Researcher: The target is S-adenosylmethionine decarboxylase proenzyme from the Microgenomates group: MNNSNIELFGLHLMFDGYNCDPGKLDDREYVFNVIDGLREHIGMTELTKPVVVKALGNDHHDPGGLSGFVIIKESHISVHTFVKRKFVTADVYSCKQFDTNSVTNYLKKAFATEDADIFIQKRGLRYPKENLI

The starting antibody Fv, numbered sequentially along its heavy (H:) and light (L:) chains, is: VH: DVQLQESGPSLVKPSQTLSLTCSVTGDVDNDEHWSWIRKFPGNRLEYMGYVDHDGDTLYNPSLKSRISITRDTSKNQYYLDLNSVTTEDTATYYCANKDLNYWGQGTLVTVSA VL: DIVLTQSPATLSVTPGNSVSLSCRASQSVSKFLHWYQQKSHESPRLLIKFLSFLESGIPSRFSGSGSGTDFTLSINSVETEDFGMYFCQQDWLRLRTFGGGTKLEIK

This is the structural model for those sequences.
């Protein structure tokens, strides 16, 4: 396995935010605009408008929150909020390059938190180099 | 929909503590956080802070050592204490919901000897 | 803190004419800029959320635009009930802040 000879097919940033502002996590229009604003911030073209839905908290372990995503030309952005836990998960996956520090900073500001776990994963490591555009 | 109402004294002496209550009725969601905002005589609005569903707070740094916002969930009441007031704290005080789209009617508090 | 600067401080207009109110942010607030109206002896009323989305019950003569740091509230054909104070407000960061306001008054 020699990663030094393989160009990136895609990049996946995963953001787990803690101690977020719960009012922002529970605001459907706010979350919609975070997704759309992030898409615009990183210069990605939407294939759909963002969709954000409310999940009612009726089970013992899921107190409810919002789930949203947008399909972009190069993949997707998604957000899931857990309001009572002041917790958010977000995913930015694209086969077009994007600035991971810029995305991280955007999400920290948008959800008003300095406490986040960030994971960055290279995707398509075995995708043929000659098929990259 | 929610209804909010501020209550408390209309006159407070300098150096004392200003104490106000926000009573909330209607569709109260205990996921909510509740905000205090004030409007000075010159029409300037200042966001003072919030208390959230866990009792955690955010305070405007300009007020940090003087402000306390607390809650009593069993009464749907939210409290503002502002210590060591001066005449510069004379304002109309409002409480509001998390989205700042439902506000109380406001209560004028005058700080005067 | 994000400072919002509104201009002009006072705007005099004859009913029926159109006006634009400016709000400038000290740093980008992305799309997270809102507009409020406050009439004498009333509480602030939310007019527009997220730059351009009218709150339920707000007349269509109100509109908002802008991006990043520069924002505009427009009122097409001002009516007598529109006179009062107008504030912009941001919630991009945890601490919400308001602009200094524009007073809309009859000419």
């Amino acid at each position: 396995m020699n990663n030094s000879n393989i160009e990136l097919f895609g990049l996946h940033l995963m953001f787990d935010g803690y101690n977020c502002d719960p009012g922002k996590l529970d605001d459907r229009e706010y979350v919609f605009n975070v997704i759309d604003g992030l898409r615009e911030h990183i210069g990605m073209t939407e294939l759909t408008k963002p969709v954000v839905v409310k999940a009612l908290g009726n089970d013992h372990h899921d107190p409810g929150g919002l789930s949203g995503f947008v399909i972009i030309k190069e993949s997707h952005i998604s957000v899931h909020t857990f309001v009572k836990r002041k917790f958010v998960t977000a995913d930015v996956y694209s086969c077009k390059q994007f600035d991971t520090n810029s995305v991280t900073n955007y999400l920290k500001k948008a959800f008003a938190t300095e406490d986040a776990d960030i994971f960055i994963q290279k995707r398509g490591l075995r995708y043929p180099k000659e098929n990259l555009i | 929909d929610v209804q909010l109402q501020e209550s408390g004294p209309s006159l407070v002496k300098p150096s004392q503590t200003l104490s106000l209550t926000c009573s909330v009725t209607g569709d109260v969601d205990n996921d909510e956080h509740w905000s205090w905002i004030r409007k000075f005589p010159g029409n300037r609005l200042e966001y003072m802070g919030y208390v959230d569903h866990d009792g955690d707070t955010l305070y405007n740094p300009s007020l940090k050592s003087r402000i306390s916002i607390t809650r009593d969930t069993s009464k749907n009441q939210y409290y503002l204490d502002l210590n060591s007031v001066t005449t510069e704290d004379t304002a109309t005080y409002y409480c509001a919901n998390k989205d700042l789209n439902y506000w109380g009617q406001g209560t004028l508090v005058t700080v005067s000897a | 803190d994000i400072v919002l600067t509104q201009s002009p401080a006072t705007l005099s207009v004859t009913p029926g004419n159109s006006v634009s109110l400016s709000c400038r942010a000290s740093q980008s607030v992305s799309k997270f800029l809102h507009w409020y109206q406050q009439k004498s002896h009333e509480s602030p009323r939310l007019l527009i959320k997220f730059l351009s989305f009218l709150e339920s019950g707000i007349p269509s003569r109100f509109s908002g635009s802008g991006s990043g740091t520069d924002f505009t509230l427009s009122i097409n054909s001002v009516e007598t009930e529109d006179f009062g104070m107008y504030f912009c407000q941001q919630d991009w960061l945890r601490l919400r802040t308001f602009g200094g306001g524009t007073k809309l008054e009859i000419k």

Modeller: The structures are computed, and every verdict on binding is a prediction from a modelled interface, not a measurement.

Researcher: What comes of H:H33M with H:H53F?

Modeller: This variant is a better predicted binder and becomes the best design so far. In CDR-H1, methionine replaces a hydrogen bond to the target's G23 backbone with packing against that residue. In CDR-H2, phenylalanine gives up a hydrogen bond to the target's K84 backbone, but keeps touching P22, K84 and K86 and adds V83. Nonpolar side chains seem to suit this patch, though the credit belongs to the pair.

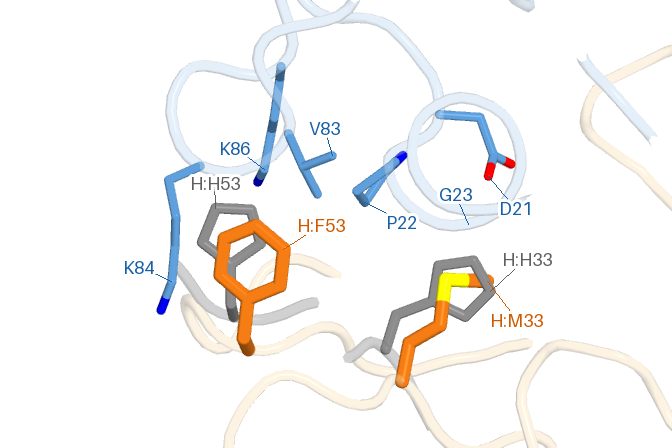
H:H33M and H:H53F near target P22, G23, V83, K84 and K86, with old side chains gray, new ones orange and target residues blue. Dashes in these pictures mark polar contacts in a single prediction; some don't hold up in repeat predictions, and the text doesn't count them.

Researcher: With those in place, what about L:S30Y and L:K49Q?

Modeller: They make a poorer predicted binder and are dropped. The CDR-L1 tyrosine rests against target H41 and Y106, replacing serine's hydrogen bond to Y106. At framework position L:49, glutamine loses the lysine's salt bridge to target E29 and finds no lasting partner. Losing that charge pair may matter, but so may the added bulk.

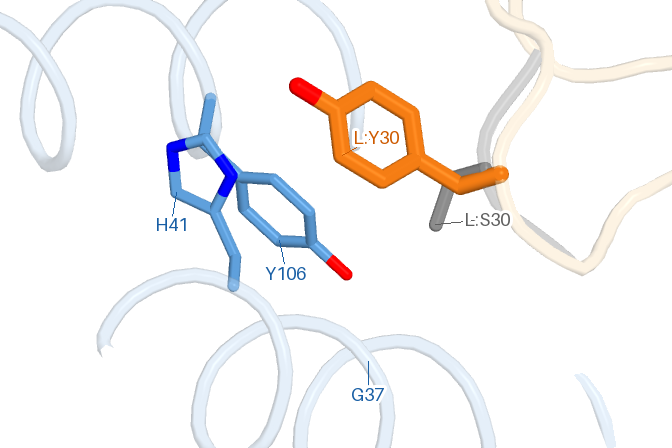
L:S30Y beside target G37, H41 and Y106.

Researcher: How do H:Y50A and H:F53L fare?

Modeller: The result is a poorer predicted binder, so neither stays. Alanine in CDR-H2 cannot reproduce the tyrosine's hydrogen bond and packing with target D21. Leucine touches only K84 of the four target residues that phenylalanine covers. Both substitutions remove an aromatic ring, probably leaving this surface less well filled.

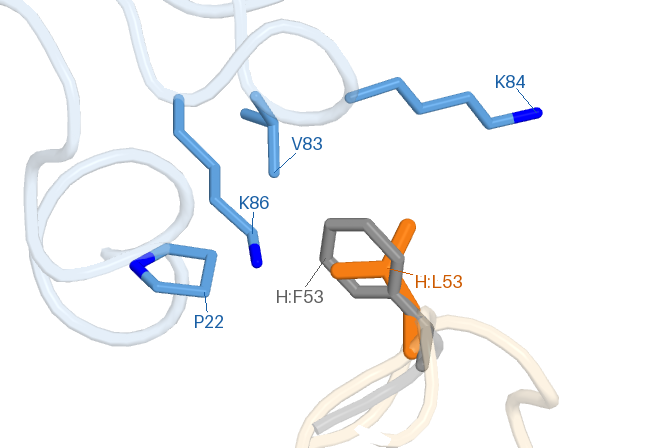
H:F53L with target P22, V83, K84 and K86.

Researcher: And H:F53V together with L:R94E?

Modeller: That is a far poorer predicted binder, and it is discarded. Valine only grazes target K84. The CDR-L3 arginine hydrogen-bonds to the target backbone at N19 and A112 and lies against D21 and A112, whereas glutamate just brushes K24. Lost packing and a negative charge near target D21 are both plausible causes.

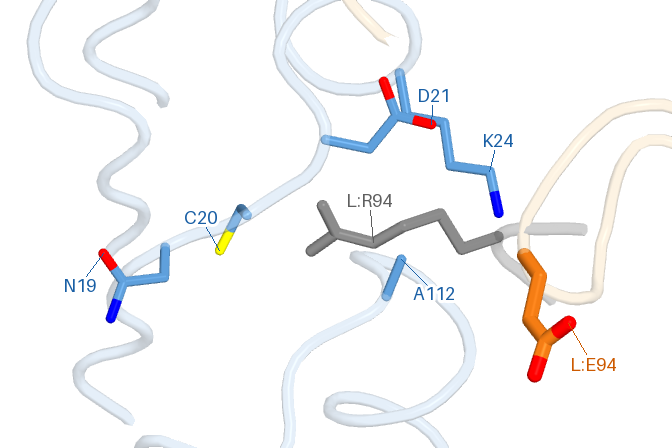
L:R94E among target N19, D21, K24 and A112.

Researcher: What does L:L93G do by itself?

Modeller: It gives a better predicted binder, now the best design so far. Leucine's packing on target K109 disappears, and the glycine backbone hydrogen-bonds to target K24 and to the backbone of K109. Removing the side chain probably lets CDR-L3 settle where its main chain can pair with the target.

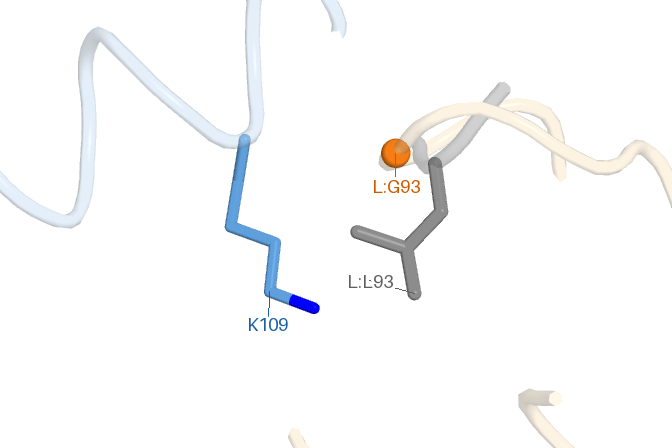
L:L93G next to target K109.

Researcher: Keeping that glycine, what happens with L:S30D, L:K31R and L:R94N?

Modeller: The variant is a comparable predicted binder and is not adopted. Aspartate hydrogen-bonds to target Y106, which serine now scarcely reaches. The CDR-L1 arginine keeps lysine's salt bridge to target D36, adds one to E40 and hydrogen-bonds to N33, but approaches the positive R39. Asparagine loses the bonds to the target's N19 and A112 backbone. Gains and losses could be cancelling, or all could be minor.

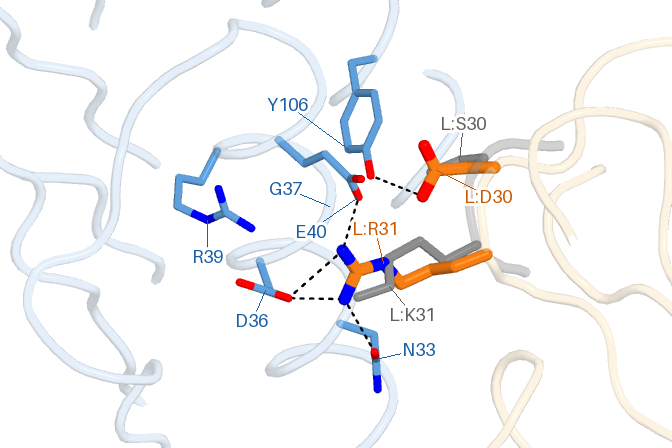
L:K31R and L:S30D with target N33, D36, R39, E40 and Y106.

Researcher: What about L:R94N alone?

Modeller: It is neither a better nor a poorer predicted binder, so arginine stays. Asparagine makes only glancing contact with target A112 and T113, suggesting that arginine's backbone bonds are dispensable. The earlier setback with L:R94E therefore more likely reflects the negative charge, the accompanying H:F53V, or both.

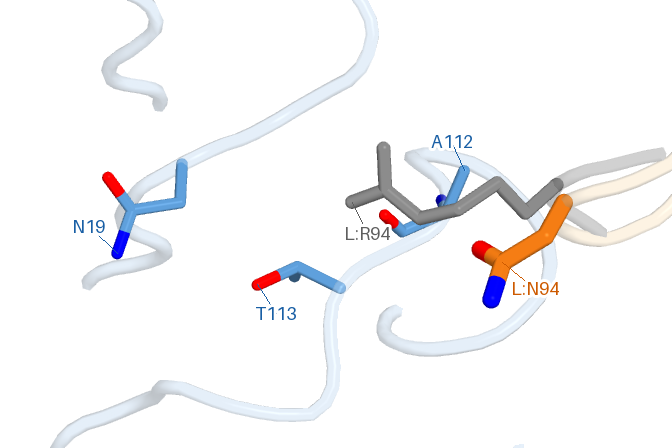
L:R94N near target N19, A112 and T113.

Researcher: And L:S30D alone?

Modeller: This is an equivalent predicted binder, and serine is retained. Aspartate again packs and hydrogen-bonds with target Y106. Elsewhere, however, H:D54 loses its salt bridge to target K86, and L:D91 its backbone bond to target Y30. A new hydrogen bond need not bring a net gain.

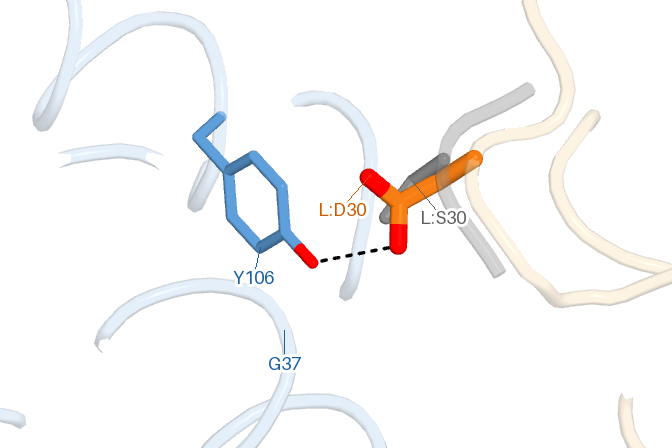
L:S30D beside target G37 and Y106.

Researcher: Where do H:D31V and L:D91K lead?

Modeller: To a far poorer predicted binder, which is rejected. The antibody sits on the target differently. Valine in CDR-H1 loses aspartate's salt bridge to target K84. In CDR-L3, the backbone bonds from L:D91 to target K24 and Y30 vanish, and the lysine pairs with E40, close to R39. A positive charge may fit badly near target K24, but with the whole arrangement changed, assigning blame is difficult.

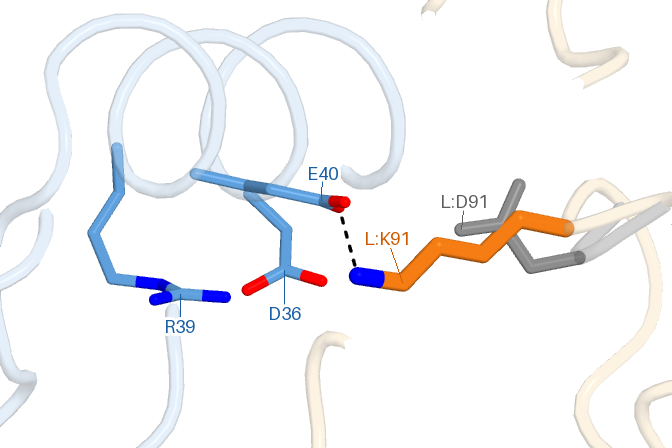
L:D91K with target D36, R39 and E40, the old binder overlaid on the variant's pose.

Researcher: How about L:F50Y, L:F53S and L:R96E?

Modeller: Together they give a similar predicted binder and are not kept. The CDR-L2 tyrosine preserves the ring's contacts with target E29, Y30 and N33 and adds a hydrogen bond to the Y30 backbone. Serine loses only a faint touch on target E29. Glutamate in CDR-L3 forfeits a salt bridge to target D21 but removes a positive charge near K24. H:K98 now pairs with target D21, perhaps compensating.

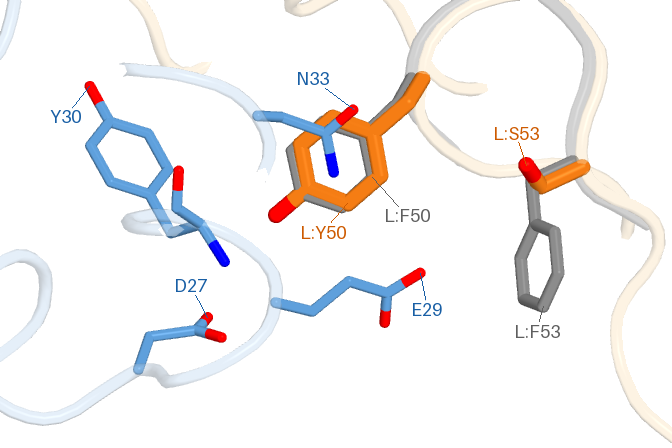
L:F50Y and L:F53S facing target D27, E29, Y30 and N33.

Researcher: What is the effect of H:D31L with H:D56N?

Modeller: The variant is about as good a predicted binder, so the best design so far stands. Leucine exchanges the salt bridge to target K84 for packing on P22, D26 and V83. Asparagine in CDR-H2 gives up a salt bridge to target K86, which still has H:D52 and H:D54 as partners. New packing and those remaining charges may cushion the losses.

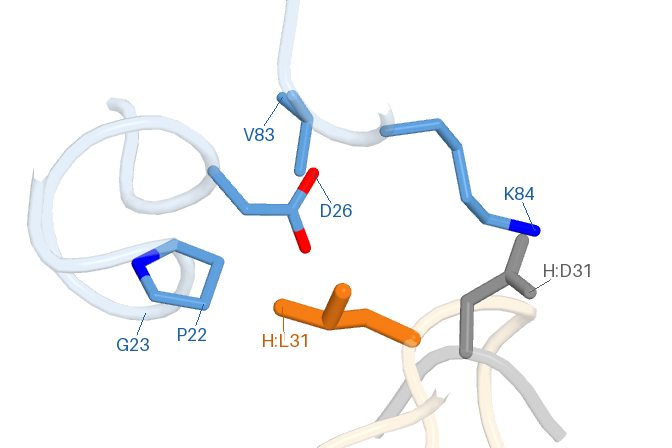
H:D31L among target P22, D26, V83 and K84.

Researcher: And if the substitutions are H:D52E and L:F50S?

Modeller: We get a far poorer predicted binder and keep neither. Glutamate in CDR-H2 preserves the contact with target P22 and the salt bridge to K86. Serine, though, abandons the ring's packing on target E29, Y30 and N33, leaving a trace of contact with N33. That makes L:F50S the likelier cause, although the longer glutamate may contribute, since H:F53 also loses target V83.

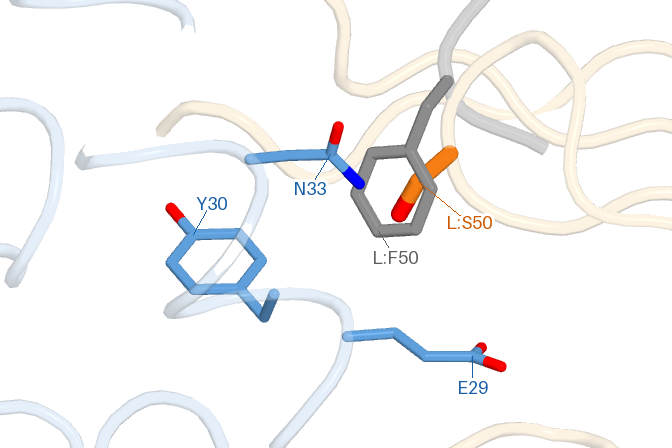
L:F50S opposite target E29, Y30 and N33.

Researcher: What do L:W92I and L:G93D do?

Modeller: They produce a far poorer predicted binder and are set aside. The CDR-L3 tryptophan spans target Y106, K109 and A110, while isoleucine reaches only K109. Aspartate keeps the backbone bond to target K24 and gains a salt bridge to K109, but loses glycine's main-chain pairing with that lysine. Either the smaller packing surface or the lost pairing could be responsible.

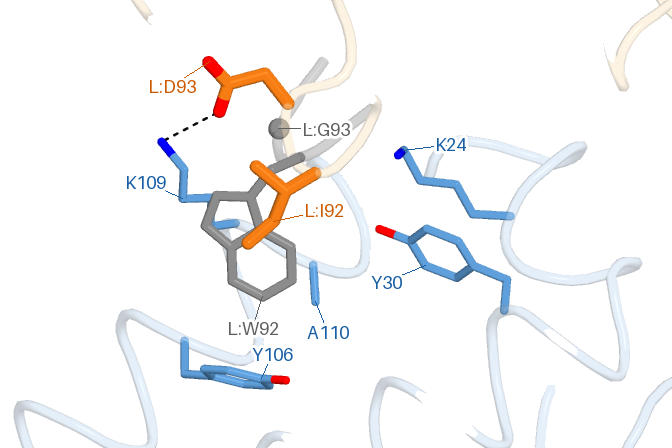
L:W92I and L:G93D with target K24, Y106, K109 and A110.

Researcher: What if L:W92I is paired with H:K98H?

Modeller: That is an essentially unchanged predicted binder, and it is not carried forward. Isoleucine again touches only target K109. The CDR-H3 histidine maintains lysine's contact with target G23 and adds a hydrogen bond to D21, while L:S30 bonds to target Y106. So the tryptophan is replaceable in this setting. This casts more suspicion on L:G93D in the previous variant, unless the new contacts mask a cost.

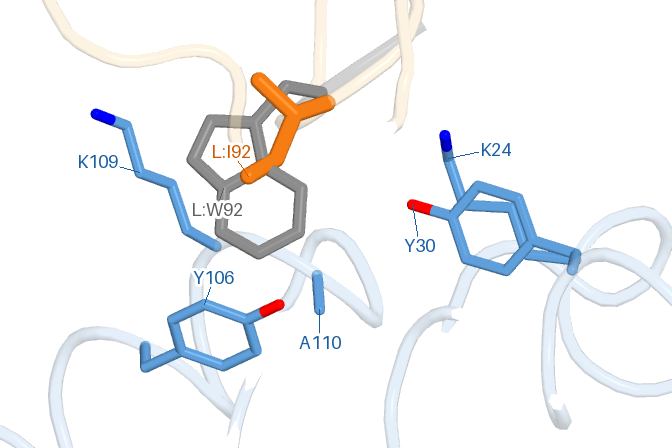
L:W92I near target Y106, K109 and A110.

Researcher: How does the combination of H:Y50W, H:D99K and L:K31R turn out?

Modeller: It is a better predicted binder and takes over as the best design so far. Tryptophan loses tyrosine's hydrogen bond to target D21 but covers both D21 and P22. In CDR-H3, lysine lies against target D27, replacing an aspartate that probably repels it. Arginine again engages target N33, D36 and E40, with R39 nearby. Since L:K31R brings no gain in its earlier combination, the heavy-chain substitutions may matter more, though none is isolated.

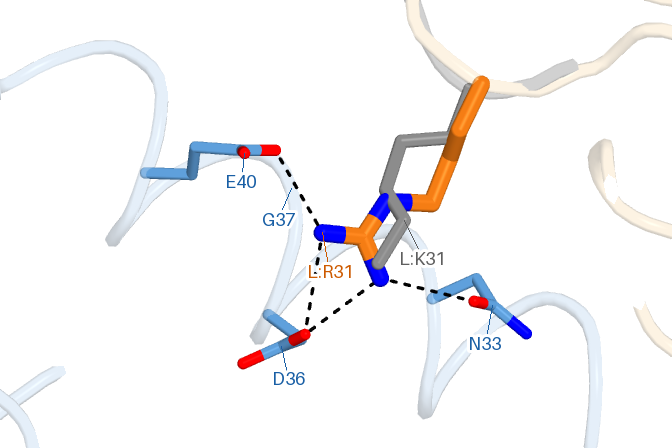
L:K31R alongside target N33, D36, G37 and E40.

Researcher: Building on those, what about H:D31I and L:F32Y?

Modeller: The variant is no better or poorer a predicted binder, and both are left out. Isoleucine trades the salt bridge to target K84 for packing on D26 and K84. The CDR-L1 tyrosine, like phenylalanine, contacts target Y30 and V34, and it adds hydrogen bonds to Y106 and the N33 backbone. Meanwhile H:W50 loses target P22, so the changes may balance.

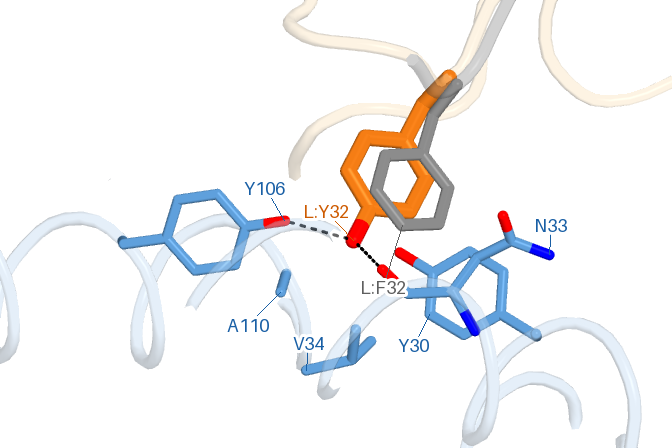
L:F32Y among target Y30, N33, V34 and Y106.

Researcher: Which design comes out best overall?

Modeller: The one carrying H:H33M, H:Y50W, H:H53F, H:D99K, L:K31R and L:L93G. It is a far better predicted binder than the start, with a confidently modelled interface: VH: DVQLQESGPSLVKPSQTLSLTCSVTGDVDNDEMWSWIRKFPGNRLEYMGWVDFDGDTLYNPSLKSRISITRDTSKNQYYLDLNSVTTEDTATYYCANKKLNYWGQGTLVTVSA VL: DIVLTQSPATLSVTPGNSVSLSCRASQSVSRFLHWYQQKSHESPRLLIKFLSFLESGIPSRFSGSGSGTDFTLSINSVETEDFGMYFCQQDWGRLRTFGGGTKLEIK

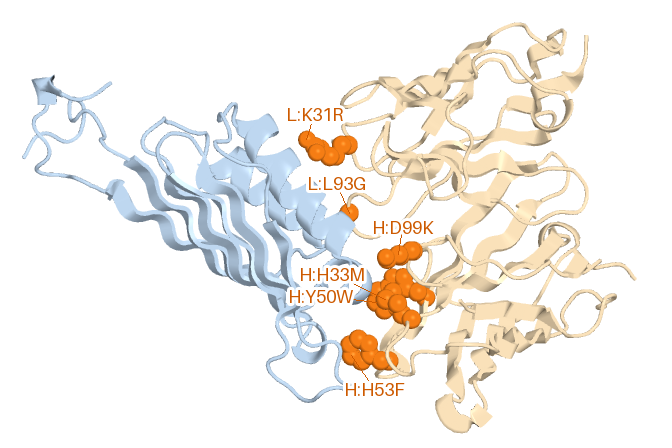
The whole final complex, with the target pale blue, the binder pale orange and side chains that differ from the start as orange spheres.

Researcher: So what does this target want from a binder?

Modeller: The predictions favor broad, mostly nonpolar coverage of target D21, P22, G23 and V83, with methionine at H:33 and aromatic rings at H:50 and H:53. They also favor a ring at L:50 against target E29, Y30 and N33, with another at L:32 beside it. Glycine at L:93, whose backbone can bond to target K24 and K109, is the only improvement traced to a single substitution.

Around these, the favored design matches charges: heavy-chain aspartates at target K86, lysines at H:99 and L:49 facing target D27 and E29, and arginine at L:31 facing D36 and E40. Positions H:31, H:56, L:30 and L:94 accept some alternatives, and extra hydrogen bonds often gain nothing.

The predictions argue against shrinking the rings at H:50, H:53 or L:50, restoring a side chain at L:93, or reversing the charge at L:91 or L:94, although most of those warnings rest on paired substitutions.